# Changing a minibinder for a teleost CARD protein

The target is a CARD domain-containing protein from Teleostei.

Target sequence, possibly a single domain of the protein: MADKQLATVRAQFVNRVTKPVLKQLLDDLLEDRVLNDEEQETVVQENSMRADQARSLIDMVRRKGPTASEKLLSRLKERDPGLFDQLGLRSDPQPAQPV

Starting minibinder: SRRRMKKKLLKFLEKELKKLPNNIADVVNLLMDLSEYMSEKEIRKLTLKVGKKILKDEKEAKKFVKAFMKDPQKAIHKMYDYLDKKKQQ

Modelled complex:
Amino acid sequence: MADKQLATVRAQFVNRVTKPVLKQLLDDLLEDRVLNDEEQETVVQENSMRADQARSLIDMVRRKGPTASEKLLSRLKERDPGLFDQLGLRSDPQPAQPV
Amino acid sequence: SRRRMKKKLLKFLEKELKKLPNNIADVVNLLMDLSEYMSEKEIRKLTLKVGKKILKDEKEAKKFVKAFMKDPQKAIHKMYDYLDKKKQQ
Repeated sequence: MADKQLATVRAQFVNRVTKPVLKQLLDDLLEDRVLNDEEQETVVQENSMRADQARSLIDMVRRKGPTASEKLLSRLKERDPGLFDQLGLRSDPQPAQPV
Repeated sequence: SRRRMKKKLLKFLEKELKKLPNNIADVVNLLMDLSEYMSEKEIRKLTLKVGKKILKDEKEAKKFVKAFMKDPQKAIHKMYDYLDKKKQQ
């Protein structure tokens, strides 16, 4: 579920996340053992541009599955609640009303 | 040098401004970087120019400048909130 949520918001996450928040997320995911040092270096050293780093991070975490993806969502909410809200990640689904 | 870095960042900003609106985060990140190499008066002027280009509304651009000088992270979210609301109208 969480990995599919990340897939849904991928484009907007990449377009809107800032470098300071990316750095915080990388540190958090190292702490949470979602990423190891080699993976963090891959995100940062293989990508010089902000958007490419954002793509590398979100895709790497998505590939790790739902548990890893939940941890990214949790840390994003903590580090950038404004972006988290803008991505529509709150438990506020569209009304199921047909019209 | 500081002067060379400022010039390099300004050149990057001019290139990124041509790619709007799909790269607002890159533009705002460049403004944050440039604020380290500019006086407060200079960065306020530049941020206003950029805000006018993104928001196409001088009143909203002035709001963006005030917010940016206080907290750039909050400023970009307020800018996105405004732009998202305009899309839905």

Nothing here is measured in a lab: the structures and the outcome of every change are computed predictions.

## 1. What does a larger ring do in Y80W?

Y80W comes out about level with the starting design in the prediction, so it is not kept. The binder's Tyr80, in helix 5, rests against target Arg16 and hydrogen-bonds to the backbone of target Asn15. Tryptophan keeps the Arg16 contact and reaches target Gln86, but gives up the hydrogen bond. The gain and the loss may roughly cancel.

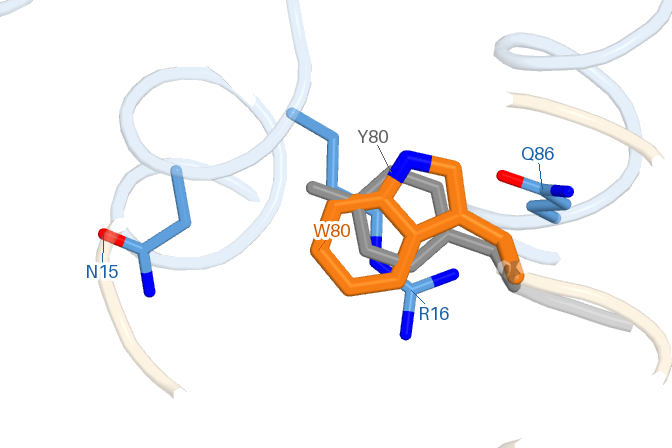
Y80W, with the old side chain in gray, the new one in orange, and target Asn15, Arg16 and Gln86 in blue. Throughout, dashed lines are the polar contacts of just the one model drawn; the discussion ignores those that don't recur across predictions.

## 2. How does a positive charge fare in I76R?

The prediction puts I76R far behind the starting design. The binder's Ile76, also in helix 5, only grazes target Thr18, yet with arginine there the binder can no longer be placed reliably on the target. One possible reason is repulsion between the new charge and nearby target Arg16.

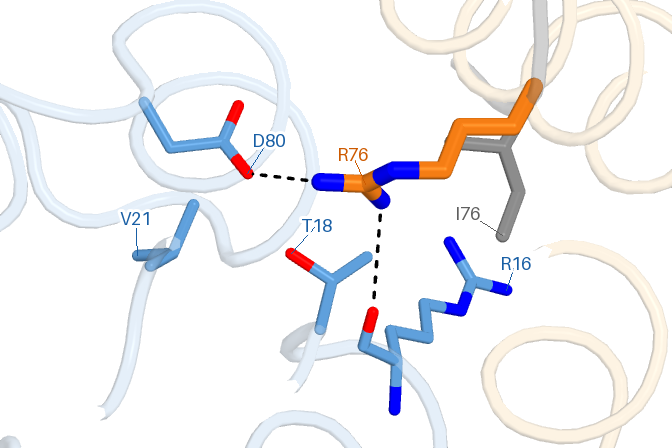
I76R beside target Arg16, Thr18, Val21 and Asp80.

## 3. What happens when Q73N and H77K come together?

The pair comes out behind in the prediction. In the binder's helix 5, Gln73 hydrogen-bonds to target Thr18 and Asp80, while His77 bonds to target Asp80 and lies against Gly82 and Leu83 beside it.

The variant has no dependable bound arrangement. Asparagine shortens one side chain and lysine replaces a compact ring with a flexible chain, so either could disturb these contacts.

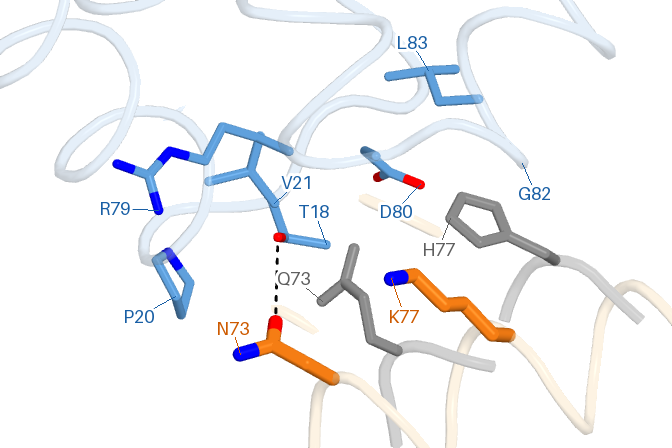
Q73N and H77K among target residues including Thr18, Asp80, Gly82 and Leu83.

## 4. Where do N29V and Y80R leave the design?

They leave it far behind in the prediction, and the starting design stays in place. The binder's Asn29, in helix 2, brushes target Thr18, Lys19, Pro20 and Arg50, while its Tyr80 leans on target Arg16.

The variant's position is too uncertain to read new contacts. Valine removes a polar group, and arginine may bring like charges together at target Arg16, but the two effects cannot be separated.

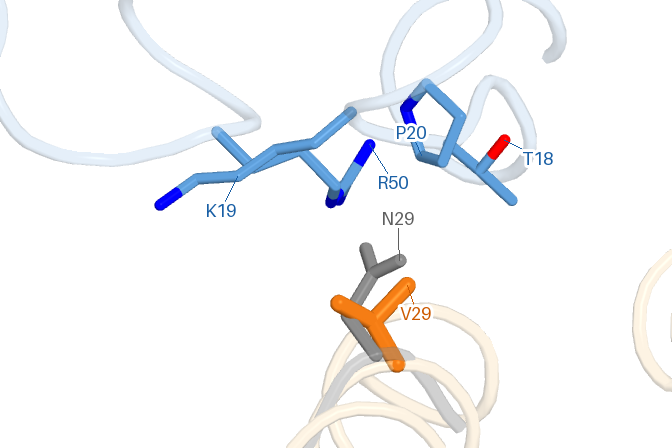
N29V, overlaid on the earlier design's pose, with target Thr18, Lys19, Pro20 and Arg50.

## 5. What does a smaller polar side chain do in N29S?

N29S comes out ahead in the prediction and becomes the best design so far. Where the binder's Asn29 makes only glancing contacts, Ser29 forms a hydrogen bond to the backbone of target Lys19. Elsewhere, binder Asp26 gains packing against target Arg50, and binder Gln73 against target Val21.

Serine's hydroxyl sits close to its own main chain, which may let it bond to the target while the two surfaces settle together.

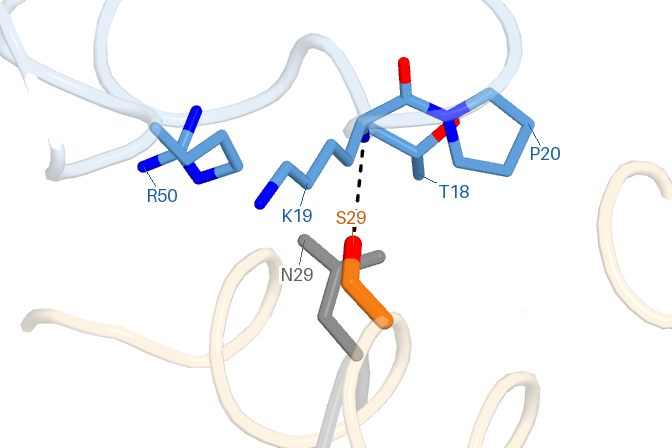
N29S next to target Thr18, Lys19, Pro20 and Arg50.

## 6. How do A25D and Q73L work as a pair?

This variant falls far behind the Ser29 design in the prediction. The binder's Ala25, in helix 2, tucks against target Arg16 and Arg50, and its Gln73 hydrogen-bonds to target Thr18 and Asp80. After the changes, no reliable complex emerges.

An aspartate could attract those arginines but may lack room, and leucine's side chain cannot make glutamine's hydrogen bonds. Either change could be responsible.

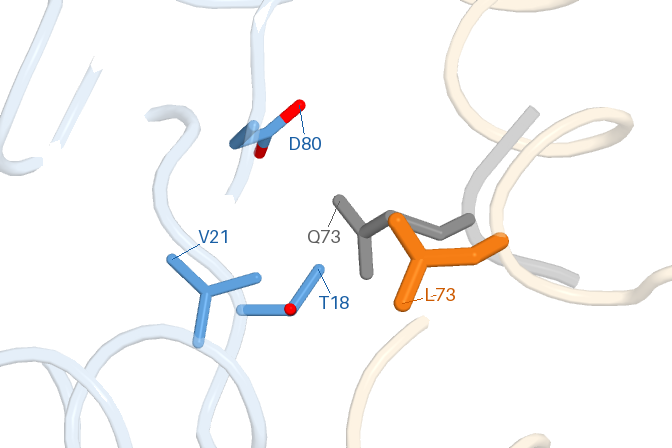
Q73L, superimposed on the earlier design's pose, near target Thr18, Val21 and Asp80.

## 7. What comes of combining A25P and Y80F?

In the prediction, the combination ends up behind the best design so far. The binder's Pro25 keeps alanine's contacts with target Arg16 and Arg50 and adds Asn15 and Thr18. Its Phe80 rests on target Arg16, as tyrosine does.

However, binder Ser29 loses its hydrogen bond, and binder Met32 and Gln73 lose their packing on target Pro20 and Thr18, respectively. Proline may shift helix 2, though the missing tyrosine hydroxyl could also matter.

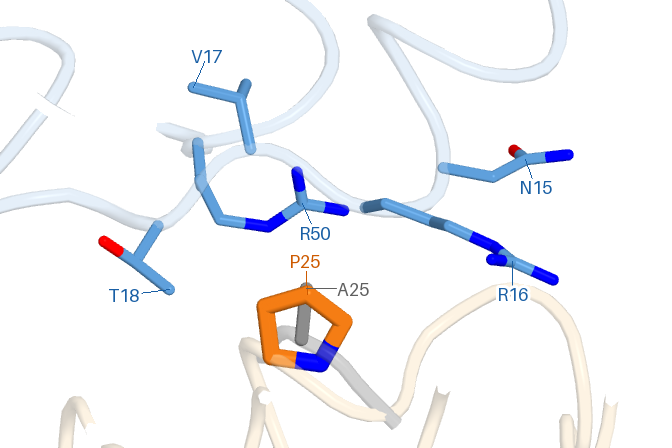
A25P with target Asn15, Arg16, Val17, Thr18 and Arg50.

## 8. What does a branched side chain do in A25I?

A25I lands far behind in the prediction. The binder's Ile25 touches target Thr18 as well as alanine's partners, Arg16 and Arg50. Along the rest of helix 2, though, Asp26 stops packing against target Arg50, Ser29 loses its bond to target Lys19, and Met32 leaves target Pro20.

The extra bulk seems to act as a wedge. A residue can gain contact for itself while costing its neighbours theirs.

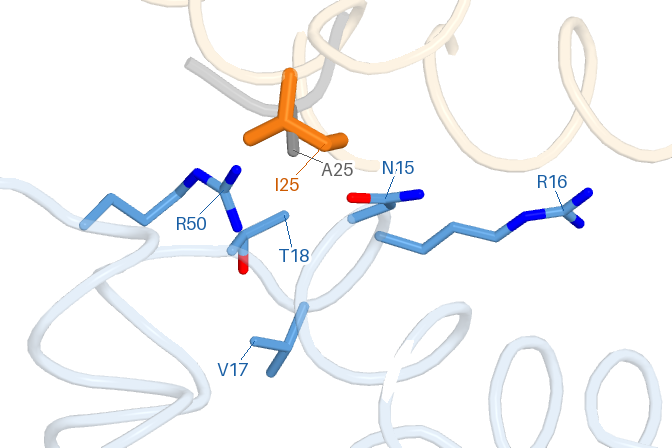
A25I facing target Asn15, Arg16, Val17, Thr18 and Arg50.

## 9. How does the design respond to Q73Y and D84E?

It comes out far behind in the prediction, and neither change is kept. The binder's Tyr73 still touches target Val21 but lacks glutamine's hydrogen bonds to target Thr18 and Asp80. Further along helix 5, Glu84 preserves the salt bridge that Asp84 makes with target Arg16. The contacts point toward position 73 as the cause, although Q73Y is not tested alone.

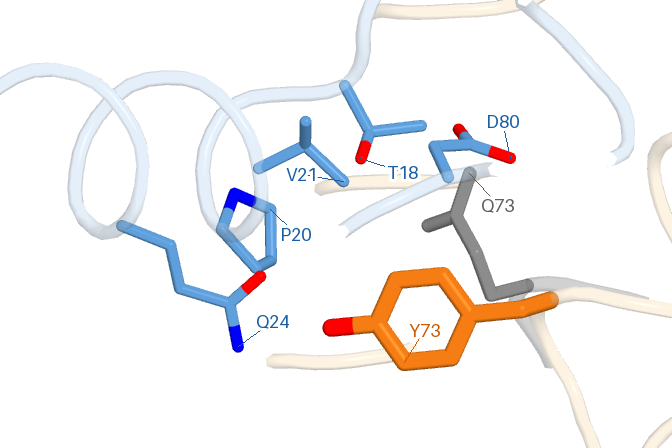
Q73Y among target Thr18, Pro20, Val21, Gln24 and Asp80.

## 10. What is the effect of K53E with I76Y?

Together they come out ahead in the prediction, and both join Ser29 in the best design so far. Binder position 53, in helix 3, has no lasting contact with the target as lysine or glutamate. At binder position 76, isoleucine's faint touch gives way to a tyrosine that lies against target Arg16 and Thr18 and hydrogen-bonds to the Arg16 backbone.

Tyrosine offers reach and a polar tip without the charge of the arginine in round 2. It is the likelier source of the gain, but K53E may contribute.

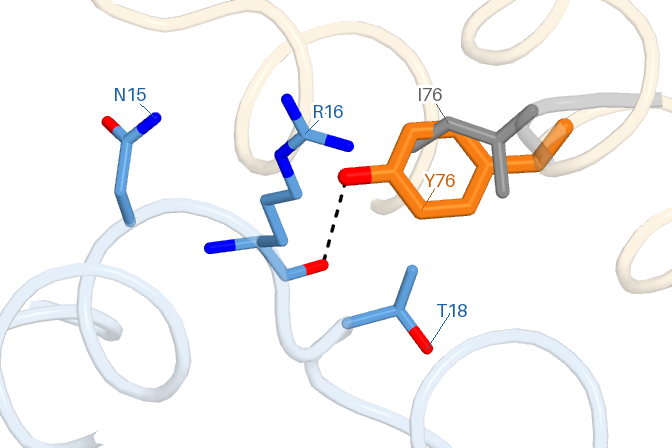
I76Y alongside target Asn15, Arg16 and Thr18.

## 11. What if D26Y swaps an acid for a ring?

The prediction places D26Y far behind the best design so far. The binder's Asp26, in helix 2, sits against target Arg50 and forms a salt bridge with it. With tyrosine, the binder finds no convincing position on the target. Losing the negative charge probably removes an anchor, and the ring may also crowd the site.

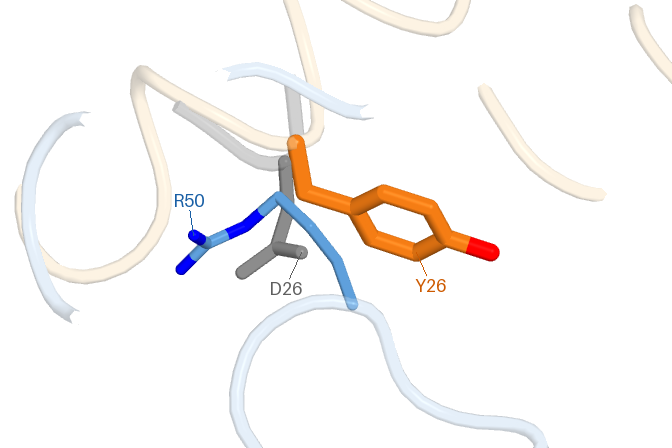
D26Y opposite target Arg50.

## 12. What does Q73N do on its own?

Alone, Q73N comes out behind in the prediction. The binder's Gln73 hydrogen-bonds to target Thr18 and Asp80 and presses against Val21, whereas Asn73 only skims these residues and target Arg79. Both side chains end in an amide, but asparagine is one carbon shorter, which suggests that reach matters here as well as polarity.

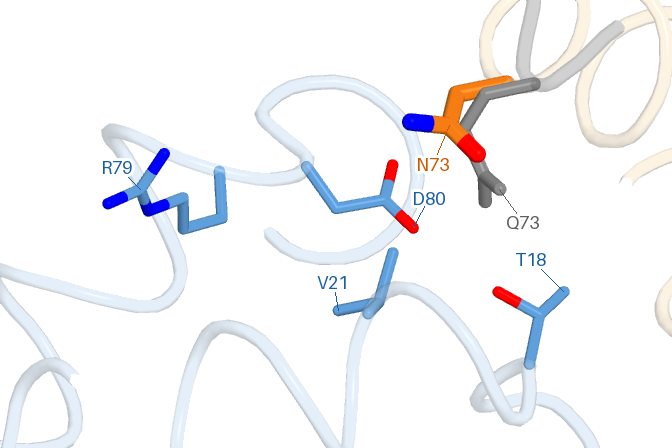
Q73N with target Thr18, Val21, Arg79 and Asp80.

## 13. Does a longer acid make a difference in D33E?

D33E moves ahead in the prediction and is carried forward. Neither Asp33 nor Glu33, in the binder's helix 2, holds a consistent contact with the target in this comparison, so the contacts do not explain the result. Glutamate generally suits helices better than aspartate, and it might carry its charge closer to target Lys23.

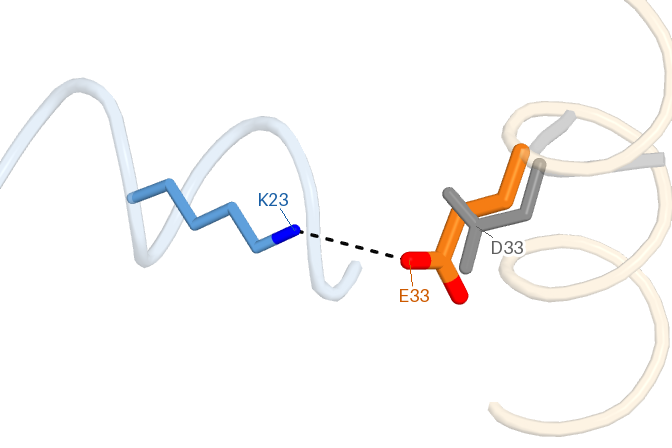
D33E shown with target Lys23.

## 14. What follows from F12E and D84E?

The pair comes out ahead in the prediction, so both changes enter the best design so far. Binder position 12, in helix 1, makes no stable target contact before or after. At binder position 84, the salt bridge to target Arg16 disappears.

Meanwhile, binder His77 gains packing and hydrogen bonds with target Arg16 and loses a bond to target Gln86, and binder Gln73 loses its bond to target Asp80. The arginine may have found a more favorable arrangement. Neither change can take sole credit, particularly as Glu84 keeps the salt bridge in round 9.

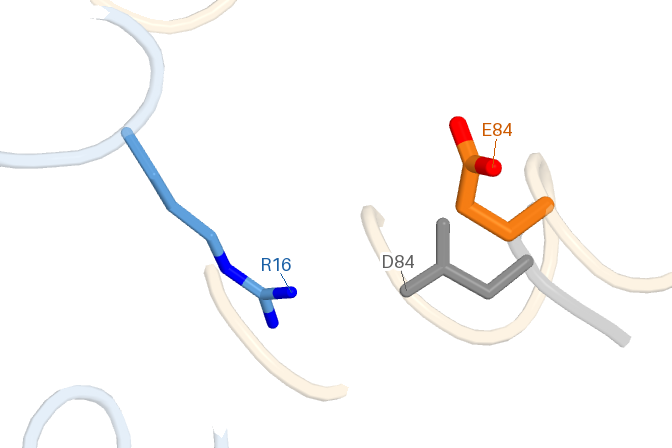
D84E shown with target Arg16.

## 15. How does tryptophan fare in A25W?

A25W finishes far behind in the prediction. In the best design so far, the binder's Ala25 nestles against target Arg50; with Trp25, the modelled complex becomes unreliable. Taken with the isoleucine result, this suggests a space with little room beyond alanine's methyl group.

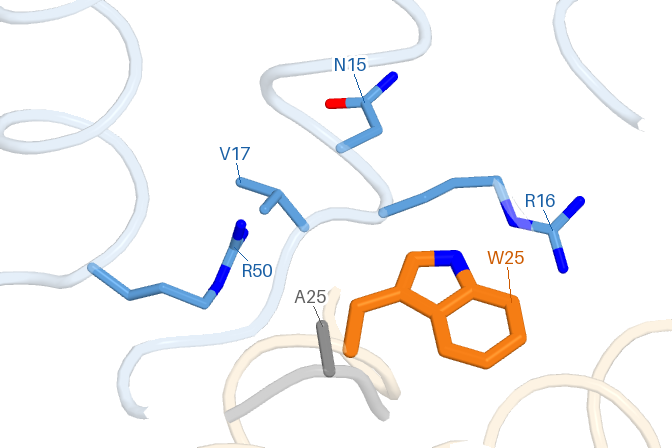
A25W beside target Asn15, Arg16, Val17 and Arg50.

## 16. What if A25W is paired with Q73R?

This variant also comes out far behind the best design so far in the prediction. It replaces both binder Ala25, which touches target Arg50, and binder Gln73, which bonds to target Thr18, and again yields no trustworthy placement. Arginine could in principle pair with target Asp80, but there is no sign of a rescue. Since A25W is so costly alone, the round says little about Q73R.

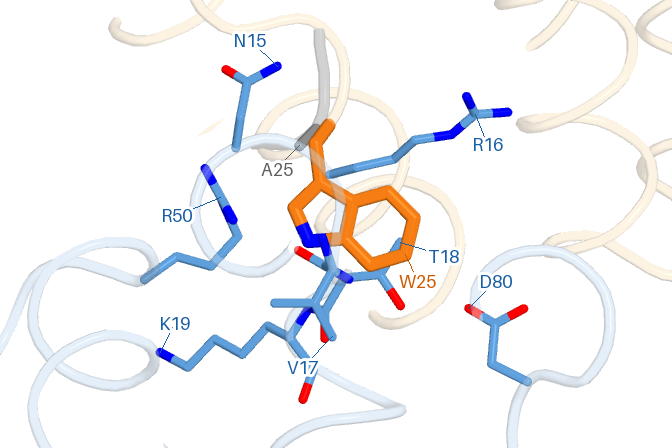
A25W, overlaid on the earlier design's pose, with target residues including Arg16, Thr18, Arg50 and Asp80.

## 17. What does a negative charge do in Y80E?

Y80E drops far behind in the prediction. The binder's Tyr80 lies against target Arg16, while Glu80 makes only fleeting contact with that arginine and target Gln86. Binder Tyr76 also loses its packing on the arginine, and binder His77 its hydrogen bonds to it.

An acid might seem a natural partner for arginine, but a broad ring appears to hold it in place for the other binder residues. That fits tryptophan's level result in round 1.

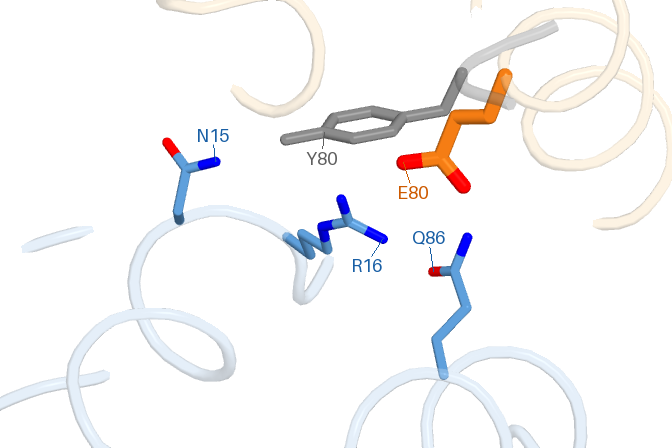
Y80E near target Asn15, Arg16 and Gln86.

## 18. How does an amide compare with a ring in H77N?

The prediction has H77N behind the best design so far. The binder's His77 hydrogen-bonds to target Arg16, Asp80 and the backbone of Leu83, and fits against all of these and Gly82. Asn77 retains only the bond to target Asp80.

Binder Gln73 regains its own bond to that aspartate, which is apparently not enough. Asparagine can mimic some of histidine's hydrogen bonding but seems too small to span this patch.

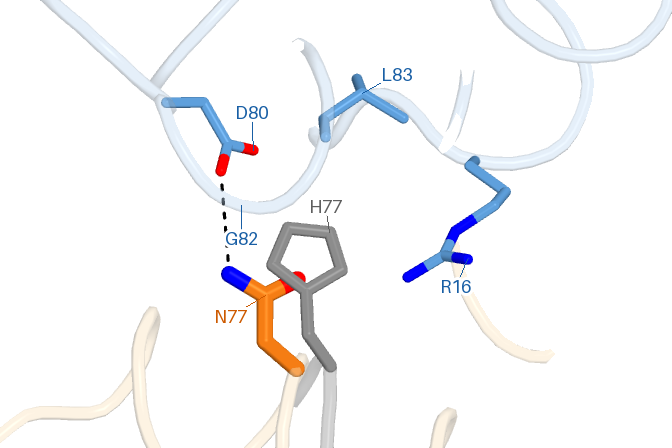
H77N among target Arg16, Asp80, Gly82 and Leu83.

## 19. What happens when D26Q and D81Y replace two acids?

The variant comes out far behind in the prediction and is set aside. In the best design so far, binder Asp26 forms a salt bridge with target Arg50, and binder Asp81, in helix 5, forms one with target Arg16. Their replacements hardly reach the target: Gln26 grazes its Arg50, and Tyr81 its Gln86.

Binder Ala25 also loses its packing, and binder His77 its hydrogen bonds to target Arg16. The charge pairs probably help seat both helices, though their separate shares are unknown.

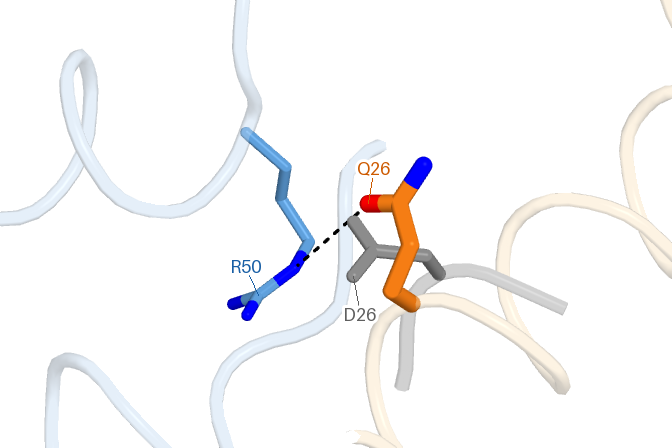
D26Q across from target Arg50.

## The best design overall

The design from round 14 is the best overall, coming out far ahead of the start in the prediction. It carries F12E, N29S, D33E, K53E, I76Y and D84E.

Final sequence: SRRRMKKKLLKELEKELKKLPNNIADVVSLLMELSEYMSEKEIRKLTLKVGKEILKDEKEAKKFVKAFMKDPQKAYHKMYDYLEKKKQQ

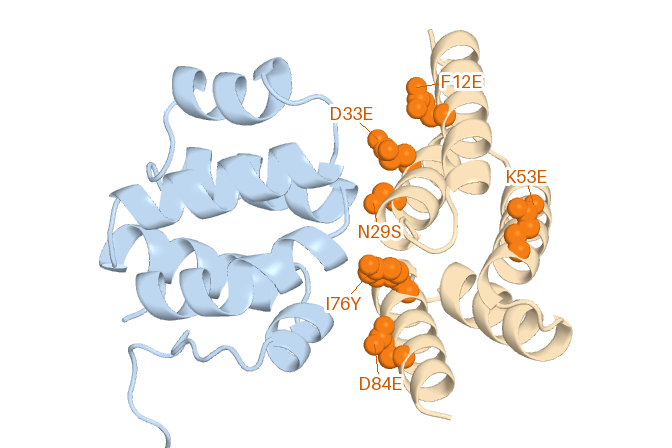
The whole final complex, with the target in pale blue, the binder in pale orange and side chains that differ from the start as orange spheres.

## What this target wants from a binder

The modelled interface rests on binder helices 2 and 5. On helix 2, the predictions favor a tiny residue at 25 and an acid at 26, both against target Arg50, and a small hydrogen-bonding serine at 29 for the backbone of target Lys19. In the final model, binder Met32 covers target Thr18 and Pro20, and binder Glu33 forms a salt bridge with target Lys23.

On helix 5, they favor glutamine at 73, long enough to bond to target Thr18, and histidine at 77 to span target Arg16, Asp80 and Leu83. Target Arg16 is the hub, also engaged by the binder's tyrosine at 76, aromatic ring at 80 and aspartate at 81. The binder's glutamates at 12, 53 and 84 arrive in paired changes and hold no persistent target contact, so their individual value is uncertain.

For predicted binding, the things to avoid are bulk at binder position 25, replacing the acid at 26, shorter side chains at 73 or 77, arginine at 76 and glutamate in place of the ring at 80.